# Designing a minibinder against a Massilia transporter

The starting design is a 91-residue minibinder with four helices. Its target is a transporter from Massilia, possibly just one domain of that protein.

Target sequence: MKKQFFTLIVSTAFASTAAAQITVTNPWIRATVLQQTASGAYLQVRSENNARLVAVNSPLAASVQLHKMEMNGQRMTMREVDAIELPAGATVNLASGGYHVMLSGLKRQLKEGDVVPLSLVVERKKGRLESIVVIAPVKPLTYAGVSGTAAQPIHH

Starting binder: NEAYYAAMPTVWFLVPSIPDKEKREEKKEKLEELLEKIVELGLSEEELDKLVKIILKVILKYYLYPNPSKIENLVEEIFEKMEEFIEEVKQ

Backbone model:
Amino acid sequence: MKKQFFTLIVSTAFASTAAAQITVTNPWIRATVLQQTASGAYLQVRSENNARLVAVNSPLAASVQLHKMEMNGQRMTMREVDAIELPAGATVNLASGGYHVMLSGLKRQLKEGDVVPLSLVVERKKGRLESIVVIAPVKPLTYAGVSGTAAQPIHH
Amino acid sequence: NEAYYAAMPTVWFLVPSIPDKEKREEKKEKLEELLEKIVELGLSEEELDKLVKIILKVILKYYLYPNPSKIENLVEEIFEKMEEFIEEVKQ
């Protein structure tokens, strides 16, 4: 009696897990030269609901920053931002929209064939935080991705 | 130009790797100056792709044949190639 009742409760609890509403695709990181301590991560992220990417973390970096490349007149600058907006249903390309993920204080040289875990922290409505872990392969210095250029976010 | 925004962050990631703060700030300012000159040139996509390939060739040489040269020397070689490219396009 008691064992069968506990089994049903545990099964019901596991069946109630919510499906993830954040999709991360095509993560990758550029290989580094010797003595290089920073690199960029590239990926696409789509949220079914309005959300904000507020942090990225990795065990291989002392810190990870979100940056935006901006033109101030004819001068290009990289400015750190607190978050990247994820409009509902839009695929946000973290490279093509001028946004970049910078890993800093890399603990070792990143070589082609290495894999780097990335944890994306997404803020949802009412400040609820979710973490999504992806594994980013390290690509050659000459890797250009599909087009070699940034793509615009797809707006729904 | 979107190719410019996609390709040039690689150079931006090398400058923070320079350990000496004064040299790091000097190279950051020089990079911004060079990028301003490049923007003023109004490069075609083909010309920008050529510039990117020149820069990556320098980085790849350093990757394949690392020596006791410091990373600030890699950055300076990249800046020299950028300056050479700017002068070639003006001709």

Helix 1 of the binder lies across the target's strands, where Tyr4, Tyr5, Pro9, Trp12 and Phe13 meet a surface rich in methionine. Further along that helix, Leu14 and Ser17 rest against the target's Gln36. Helix 2 runs beside the target's Met71 and Gln74 to Met76, helix 3 reaches its Val33 and Leu141, and helix 4 touches its Gln35 and Gln36.

All structures and binding changes here are computed predictions, not experimental observations. Each candidate is built on the best design so far, called the template, and compared with it. Swaps always refer to binder residues.

## 1. Glutamate 2 to glutamine

The glutamate 2 to glutamine variant, set against the starting design, is predicted to be a stronger binder. Near the start of helix 1, Glu2 has no stable contact with the target, while Gln2 just grazes the target's Ser96. So faint a contact explains little, although removing the negative charge may help. This candidate becomes the template.

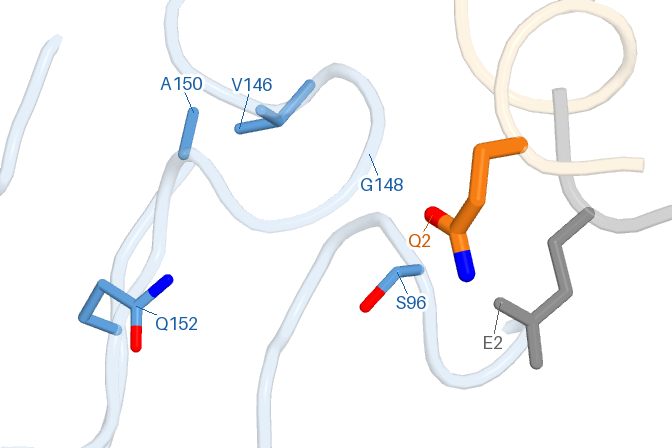
Glutamate 2 to glutamine near the target's Ser96, Val146 and Gly148, with the old side chain in gray, the new one in orange and target residues in blue. Only one of the repeated predictions is pictured each time, with dashes for its possible hydrogen bonds; the description keeps to bonds found in a majority of the models.

## 2. Glutamate 40 to methionine

If glutamate 40 is swapped to methionine, the target is expected to find the binder an essentially unchanged partner. Both side chains lie against the target's Gln74 from helix 2, which suggests that this contact does not need a charge. Elsewhere, the binder's Glu32 leaves the target's Thr77. The template keeps Glu40.

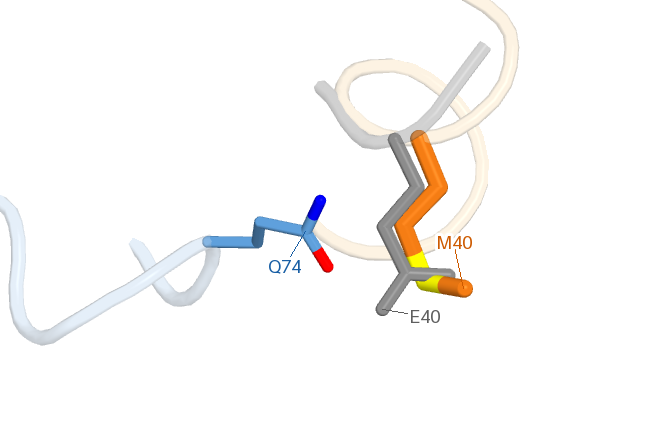
Glutamate 40 to methionine beside the target's Gln74.

## 3. Glutamate 32 to alanine

For glutamate 32 to alanine, the takeaway is that predicted binding holds about steady. Glu32, in helix 2, touches the target's Arg75 and Thr77 and forms a salt bridge with the arginine. Alanine only brushes Arg75. The bridge appears dispensable, perhaps because water competes well for charges at a protein surface. The swap is not kept.

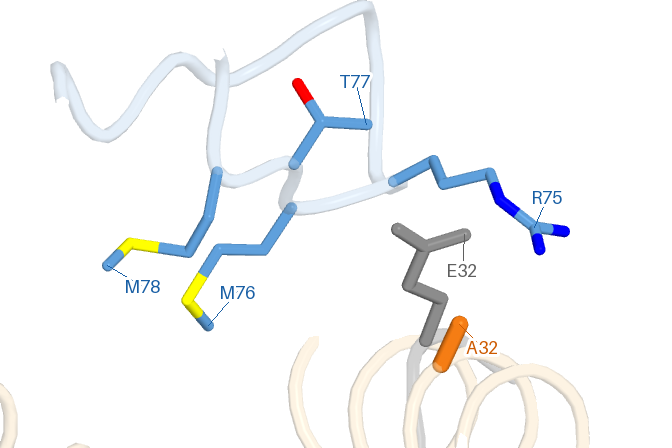
Glutamate 32 to alanine, with the target's Arg75 through Met78.

## 4. Glutamate 32 to isoleucine

With glutamate 32 to isoleucine, predicted binding suffers. Ile32 gives up the target's Arg75 and Thr77 for a faint touch on its Met76. The binder's Glu36 also shifts from the target's Gln74 to Met76, hydrogen-bonding to the backbone there.

The missing salt bridge is an unlikely explanation, since alanine loses it without evident cost. More plausibly, a bulky, branched side chain disturbs how helix 2 sits. Glu32 stays.

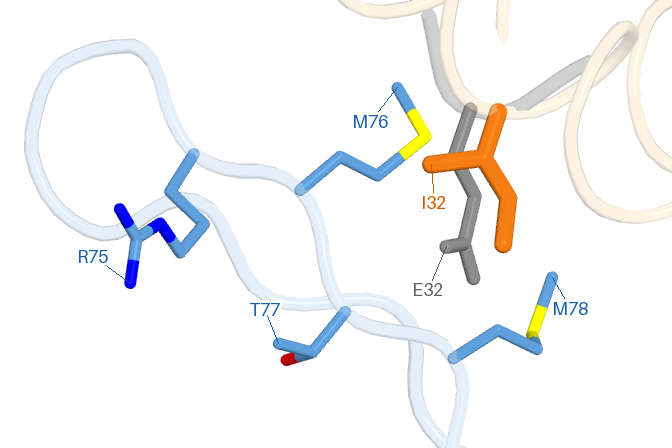
Glutamate 32 to isoleucine, with the target's Arg75 through Met78.

## 5. Proline 68 to glutamine

Modelled binding for the proline 68 to glutamine variant is roughly at parity with the template. Pro68 sits in the loop before helix 4 and skims the target's Gln35, whereas glutamine finds no lasting contact. Elsewhere, the binder's Phe13 and Leu74 pick up the target's His100 and Val33 respectively, and its Glu36 leaves the target's Arg75. This loop position seems peripheral, and the template is unchanged.

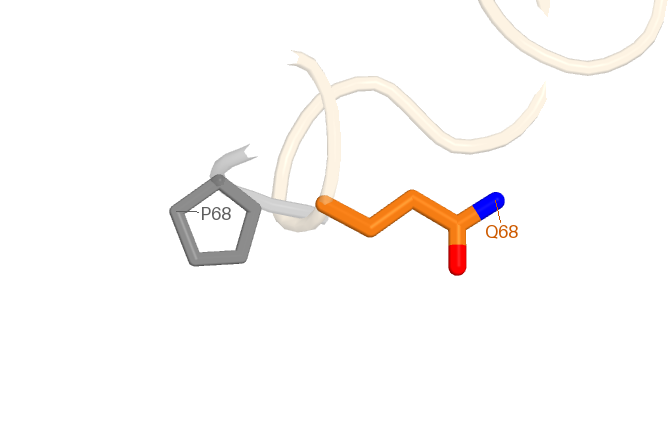
Proline 68 to glutamine, with no target residue near enough to be drawn.

## 6. Serine 17 to leucine

Carrying serine 17 to leucine, the binder is predicted to attach far less firmly. Ser17, in helix 1, nestles against the target's Gln36 and hydrogen-bonds to its Thr37 and to the backbone of Thr37 and Ala38. With leucine, the binder cannot be placed reliably, so its new contacts are unknown.

A small hydroxyl side chain can approach a backbone closely and satisfy its polar groups. Leucine cannot make those bonds and is probably too large for the space. Ser17 is retained.

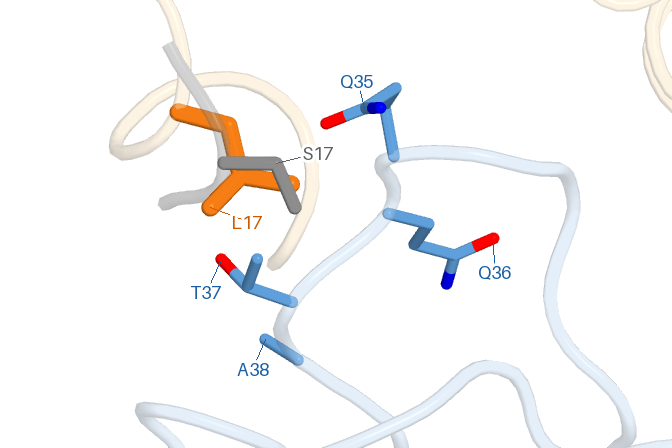
Serine 17 to leucine, with the target's Gln35 through Ala38.

## 7. Tyrosine 63 to leucine

Set against the template, the tyrosine 63 to leucine variant is a weaker binder in the prediction. From helix 3, Tyr63 spans the target's Val33 and Leu141, while leucine reaches only Val33. Being hydrophobic is apparently not enough here, and tyrosine's reach may matter. The swap is dropped.

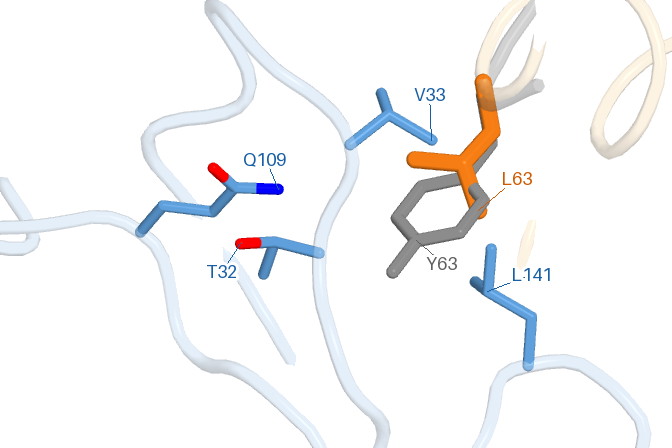
Tyrosine 63 to leucine among the target's Thr32, Val33, Gln109 and Leu141.

## 8. Leucine 14 to glutamine and leucine 35 to phenylalanine

If leucine 14 goes to glutamine and leucine 35 to phenylalanine, the target is expected to find the binder a much looser partner. In helix 1, Leu14 lies against the target's Gln36, which Gln14 hardly reaches. In helix 2, Phe35 keeps the leucine's contact with the target's Met76.

The effects spread further. The binder's Thr10 loses its hydrogen bond to the target's Arg30, and the backbone bond to the target's Gln35 passes from the binder's Ile71 to Asn67. Lost packing at position 14 or extra bulk at 35 could be responsible, but neither swap is tested alone. Both leucines stay.

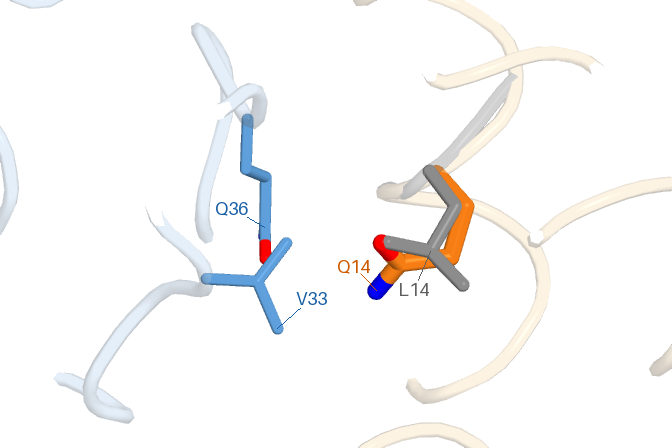
Leucine 14 to glutamine, with the target's Val33 and Gln36.

## 9. Glutamine 2 to threonine and leucine 56 to asparagine

The takeaway for glutamine 2 to threonine with leucine 56 to asparagine is that computed binding stays about level. Thr2 loses the light touch on the target's Ser96. In helix 3, Leu56 grazes the target's Leu141, whereas Asn56 settles against its Thr142. The binder's Phe13 takes over contact with the target's His100 from Pro9, and its Tyr63 leaves the target's Val33. The swaps may each be neutral or may offset one another, and neither is kept.

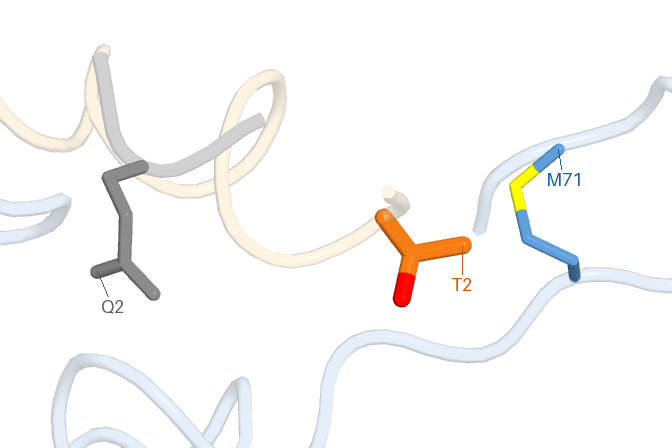
Glutamine 2 to threonine, with the old binder laid onto the new pose and the target's Met71 drawn.

## 10. Tyrosine 63 to phenylalanine

As for tyrosine 63 to phenylalanine, binding is predicted to suffer. Only a hydroxyl is removed, yet Phe63 holds on to neither Val33 nor Leu141 of the target. Leucine lacks that group too, so the results together suggest that the hydroxyl helps seat the side chain, perhaps through a polar interaction. The template keeps Tyr63.

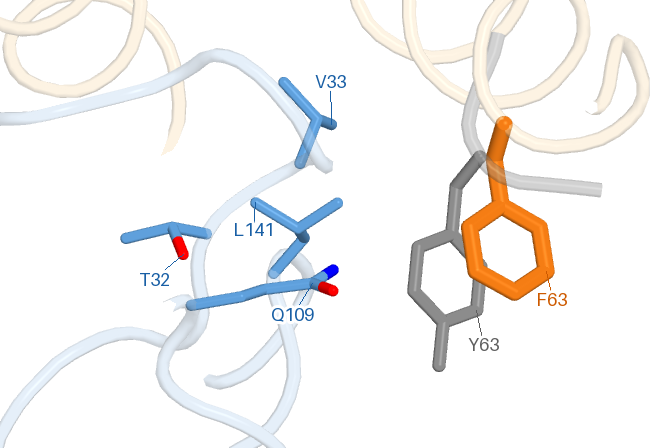
Tyrosine 63 to phenylalanine among the target's Thr32, Val33, Gln109 and Leu141.

## 11. Proline 9 to glutamate and tyrosine 62 to arginine

Modelled binding for proline 9 to glutamate with tyrosine 62 to arginine shows a gain over the template. Pro9, in helix 1, simply rests on the target's His100. Glu9 hydrogen-bonds to the target's Tyr42, Ser96 and Gly97 backbone, and lies against its Met69 and Ser96. In helix 3, Arg62 touches the target's Val33 as the tyrosine does.

The binder's Tyr4 also gains a hydrogen bond to the backbone of the target's Gln74, while its Glu32 loses the salt bridge with the target's Arg75. A carboxylate suits a cluster of hydrogen-bond donors, and replacing proline may steady the helix, but the gain cannot be assigned to either swap alone. Both enter the template.

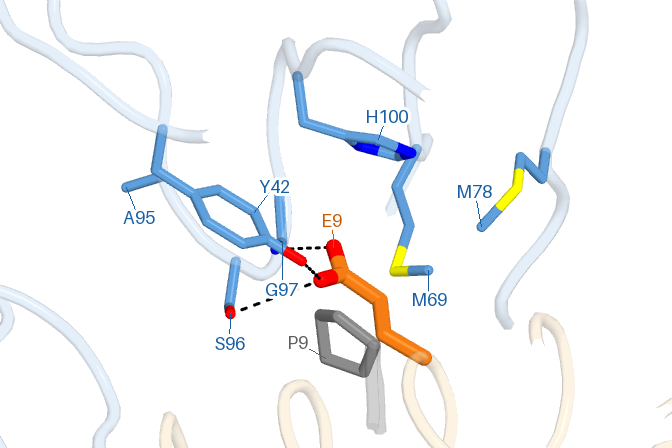
Proline 9 to glutamate, with the target's Tyr42, Met69, Ser96, Gly97 and His100.

## 12. Proline 16 to methionine

With proline 16 swapped to methionine, the binder is expected to attach more firmly. Both residues touch the target's Met102 from helix 1. Methionine is longer and flexible, and it restores the backbone NH that proline lacks, so it may improve both the fit and the helix.

Further up the helix, the binder's Glu9 gains a hydrogen bond to the target's His100 and packs against His100 and Tyr42, while releasing the Gly97 backbone. This candidate becomes the template.

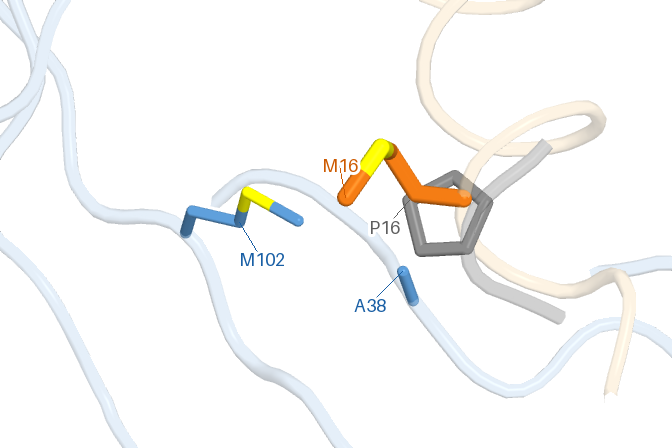
Proline 16 to methionine beside the target's Ala38 and Met102.

## 13. Tyrosine 5 to alanine

The tyrosine 5 to alanine variant is predicted to be about as good a binder as the template. In helix 1, Tyr5 covers the target's Met71, Ser96 and Gly97, and alanine retains only Met71. The ring seems to add little despite the surface it covers. The swap is not carried forward.

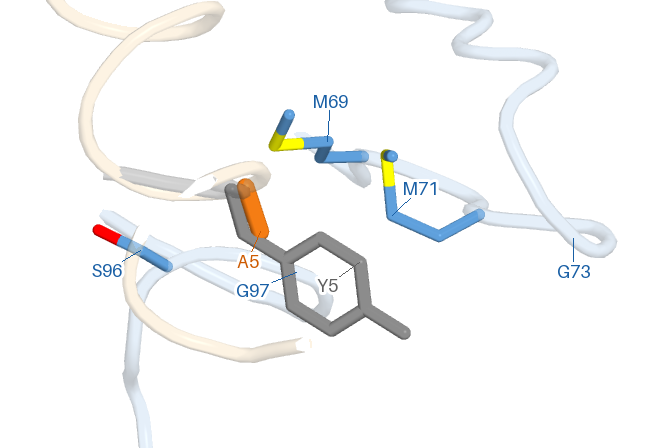
Tyrosine 5 to alanine, with the target's Met69, Met71, Ser96 and Gly97.

## 14. Tyrosine 5 to phenylalanine

If tyrosine 5 becomes phenylalanine, the target should, by prediction, find the binder much the same partner. Phe5 keeps the target's Ser96 and Gly97 and trades its Met71 for Met69 and Met76. The binder's Glu32 regains its salt bridge to the target's Arg75, while its Tyr4 lets go of the target's Gln74. Along with the alanine result, this suggests a tolerant position. Tyr5 stays.

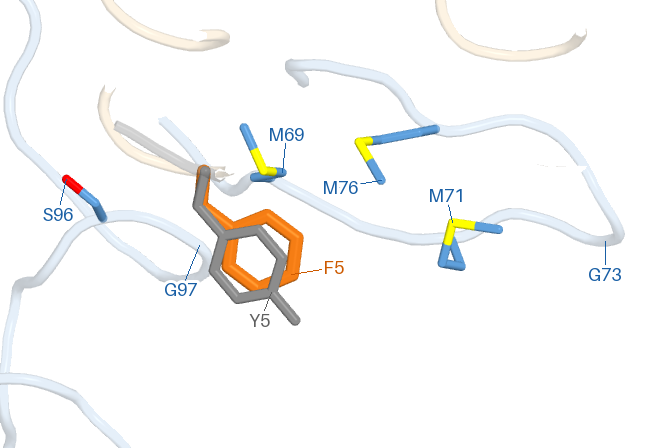
Tyrosine 5 to phenylalanine, with the target's Met69, Met71, Met76, Ser96 and Gly97.

## 15. Glycine 42 to asparagine

For glycine 42 to asparagine, predicted binding holds roughly steady. In the loop after helix 2, Gly42 just brushes the target's Gln74, and asparagine makes no consistent contact. The binder's Tyr4 and Ile38 also leave Gln74, while its Glu36 and Tyr63 gain the target's Arg75 and Glu112 respectively. Asparagine can often adopt glycine's turn conformations, which may explain the tolerance. The template keeps Gly42.

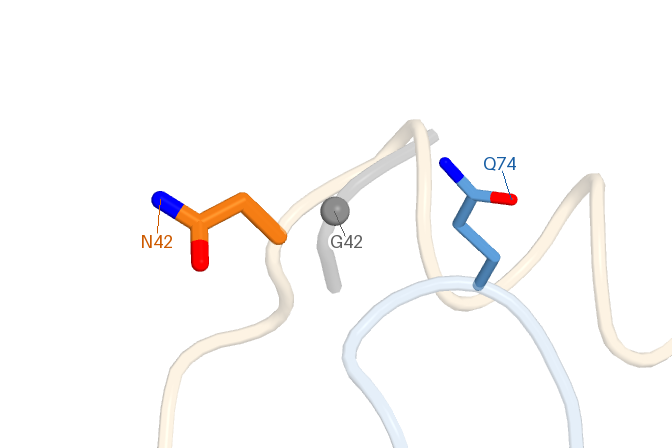
Glycine 42 to asparagine near the target's Gln74.

## 16. Valine 39 to glutamine

With valine 39 to glutamine, computed binding is largely unaffected. Val39, in helix 2, sits against the target's Gln74 and Arg75. Gln39 touches the target's Gly73 and Arg75 and hydrogen-bonds to the backbone of Gln74 and Arg75. The new bonds may only repay the cost of drawing a polar side chain out of water. Val39 stays.

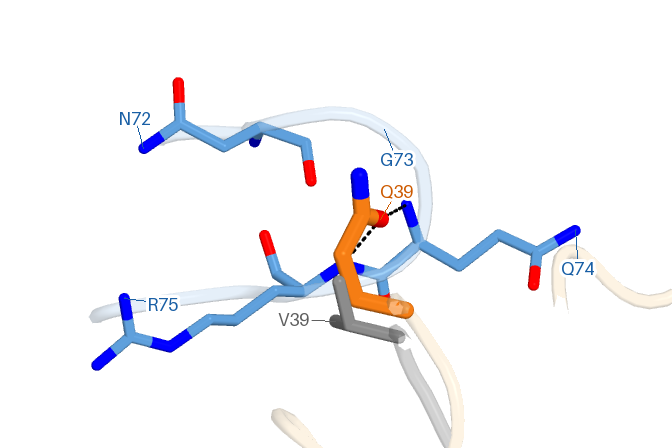
Valine 39 to glutamine, with the target's Asn72 through Arg75.

## 17. Tryptophan 12 to phenylalanine

Modelled binding for tryptophan 12 to phenylalanine is about on a par with the template. In helix 1, Trp12 lies on the target's Met78, and Phe12 reaches its His67 and Met102 as well. Among other shifts, the binder's Tyr4 loses the target's Gln74. Aromatic rings generally pack well against methionine, and either seems to serve here. The swap is not kept.

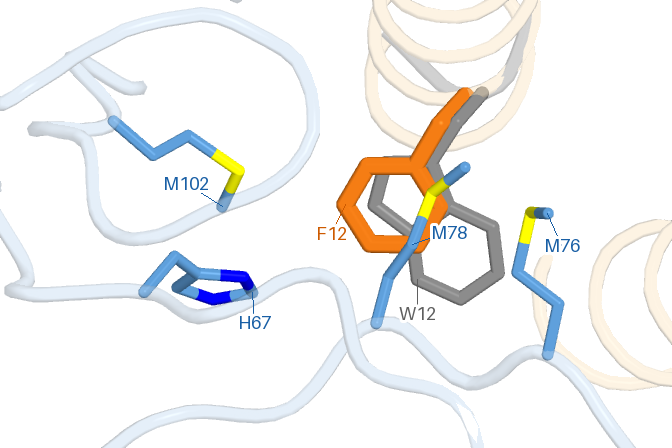
Tryptophan 12 to phenylalanine, with the target's His67, Met76, Met78 and Met102.

## The resulting design

The best design overall is candidate 12. It combines glutamate 2 to glutamine, proline 9 to glutamate, proline 16 to methionine and tyrosine 62 to arginine. It is predicted to bind far better than the starting design, and its interface is modelled with confidence.

Final binder: NQAYYAAMETVWFLVMSIPDKEKREEKKEKLEELLEKIVELGLSEEELDKLVKIILKVILKRYLYPNPSKIENLVEEIFEKMEEFIEEVKQ

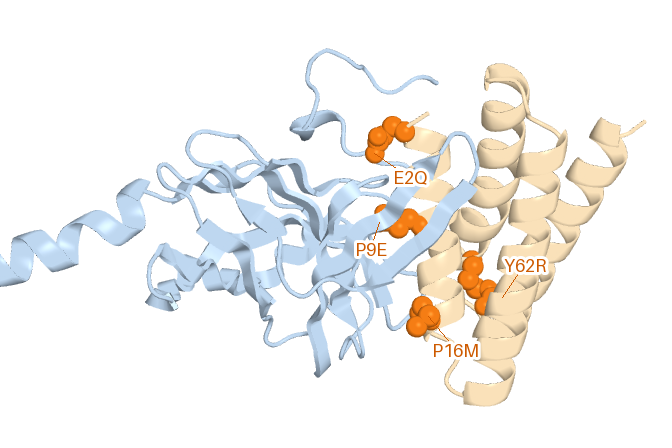
The whole final complex, with the target in pale blue, the binder in pale orange and the side chains that differ from the start as orange spheres.

## What this target wants from a binder

The predictions favor an interface built on helix 1. The binder's Trp12, Phe13 and Met16 cover the target's Met78 and Met102, so aromatic or flexible hydrophobic side chains suit this stretch, with phenylalanine also acceptable at 12. Position 17 favors a small hydrogen-bonding serine against the backbone of the target's Thr37 and Ala38. Glutamate at 9, introduced together with arginine at 62, hydrogen-bonds to the target's Tyr42, Ser96 and His100. Glutamine is preferred to glutamate at 2, and in the final model it bonds to the backbone of the target's Ser96.

On helix 3, the predictions favor tyrosine at 63. In the final model it spans the target's Val33 and Leu141 and hydrogen-bonds to the backbone of its Glu112, consistent with a role for the hydroxyl. Binder positions 5, 39, 40, 42 and 68 tolerate the swaps tried, and the salt bridge from position 32 appears optional.

The predictions argue most strongly against leucine at 17 and against glutamine at 14 paired with phenylalanine at 35. They also disfavor isoleucine at 32 and either leucine or phenylalanine at 63.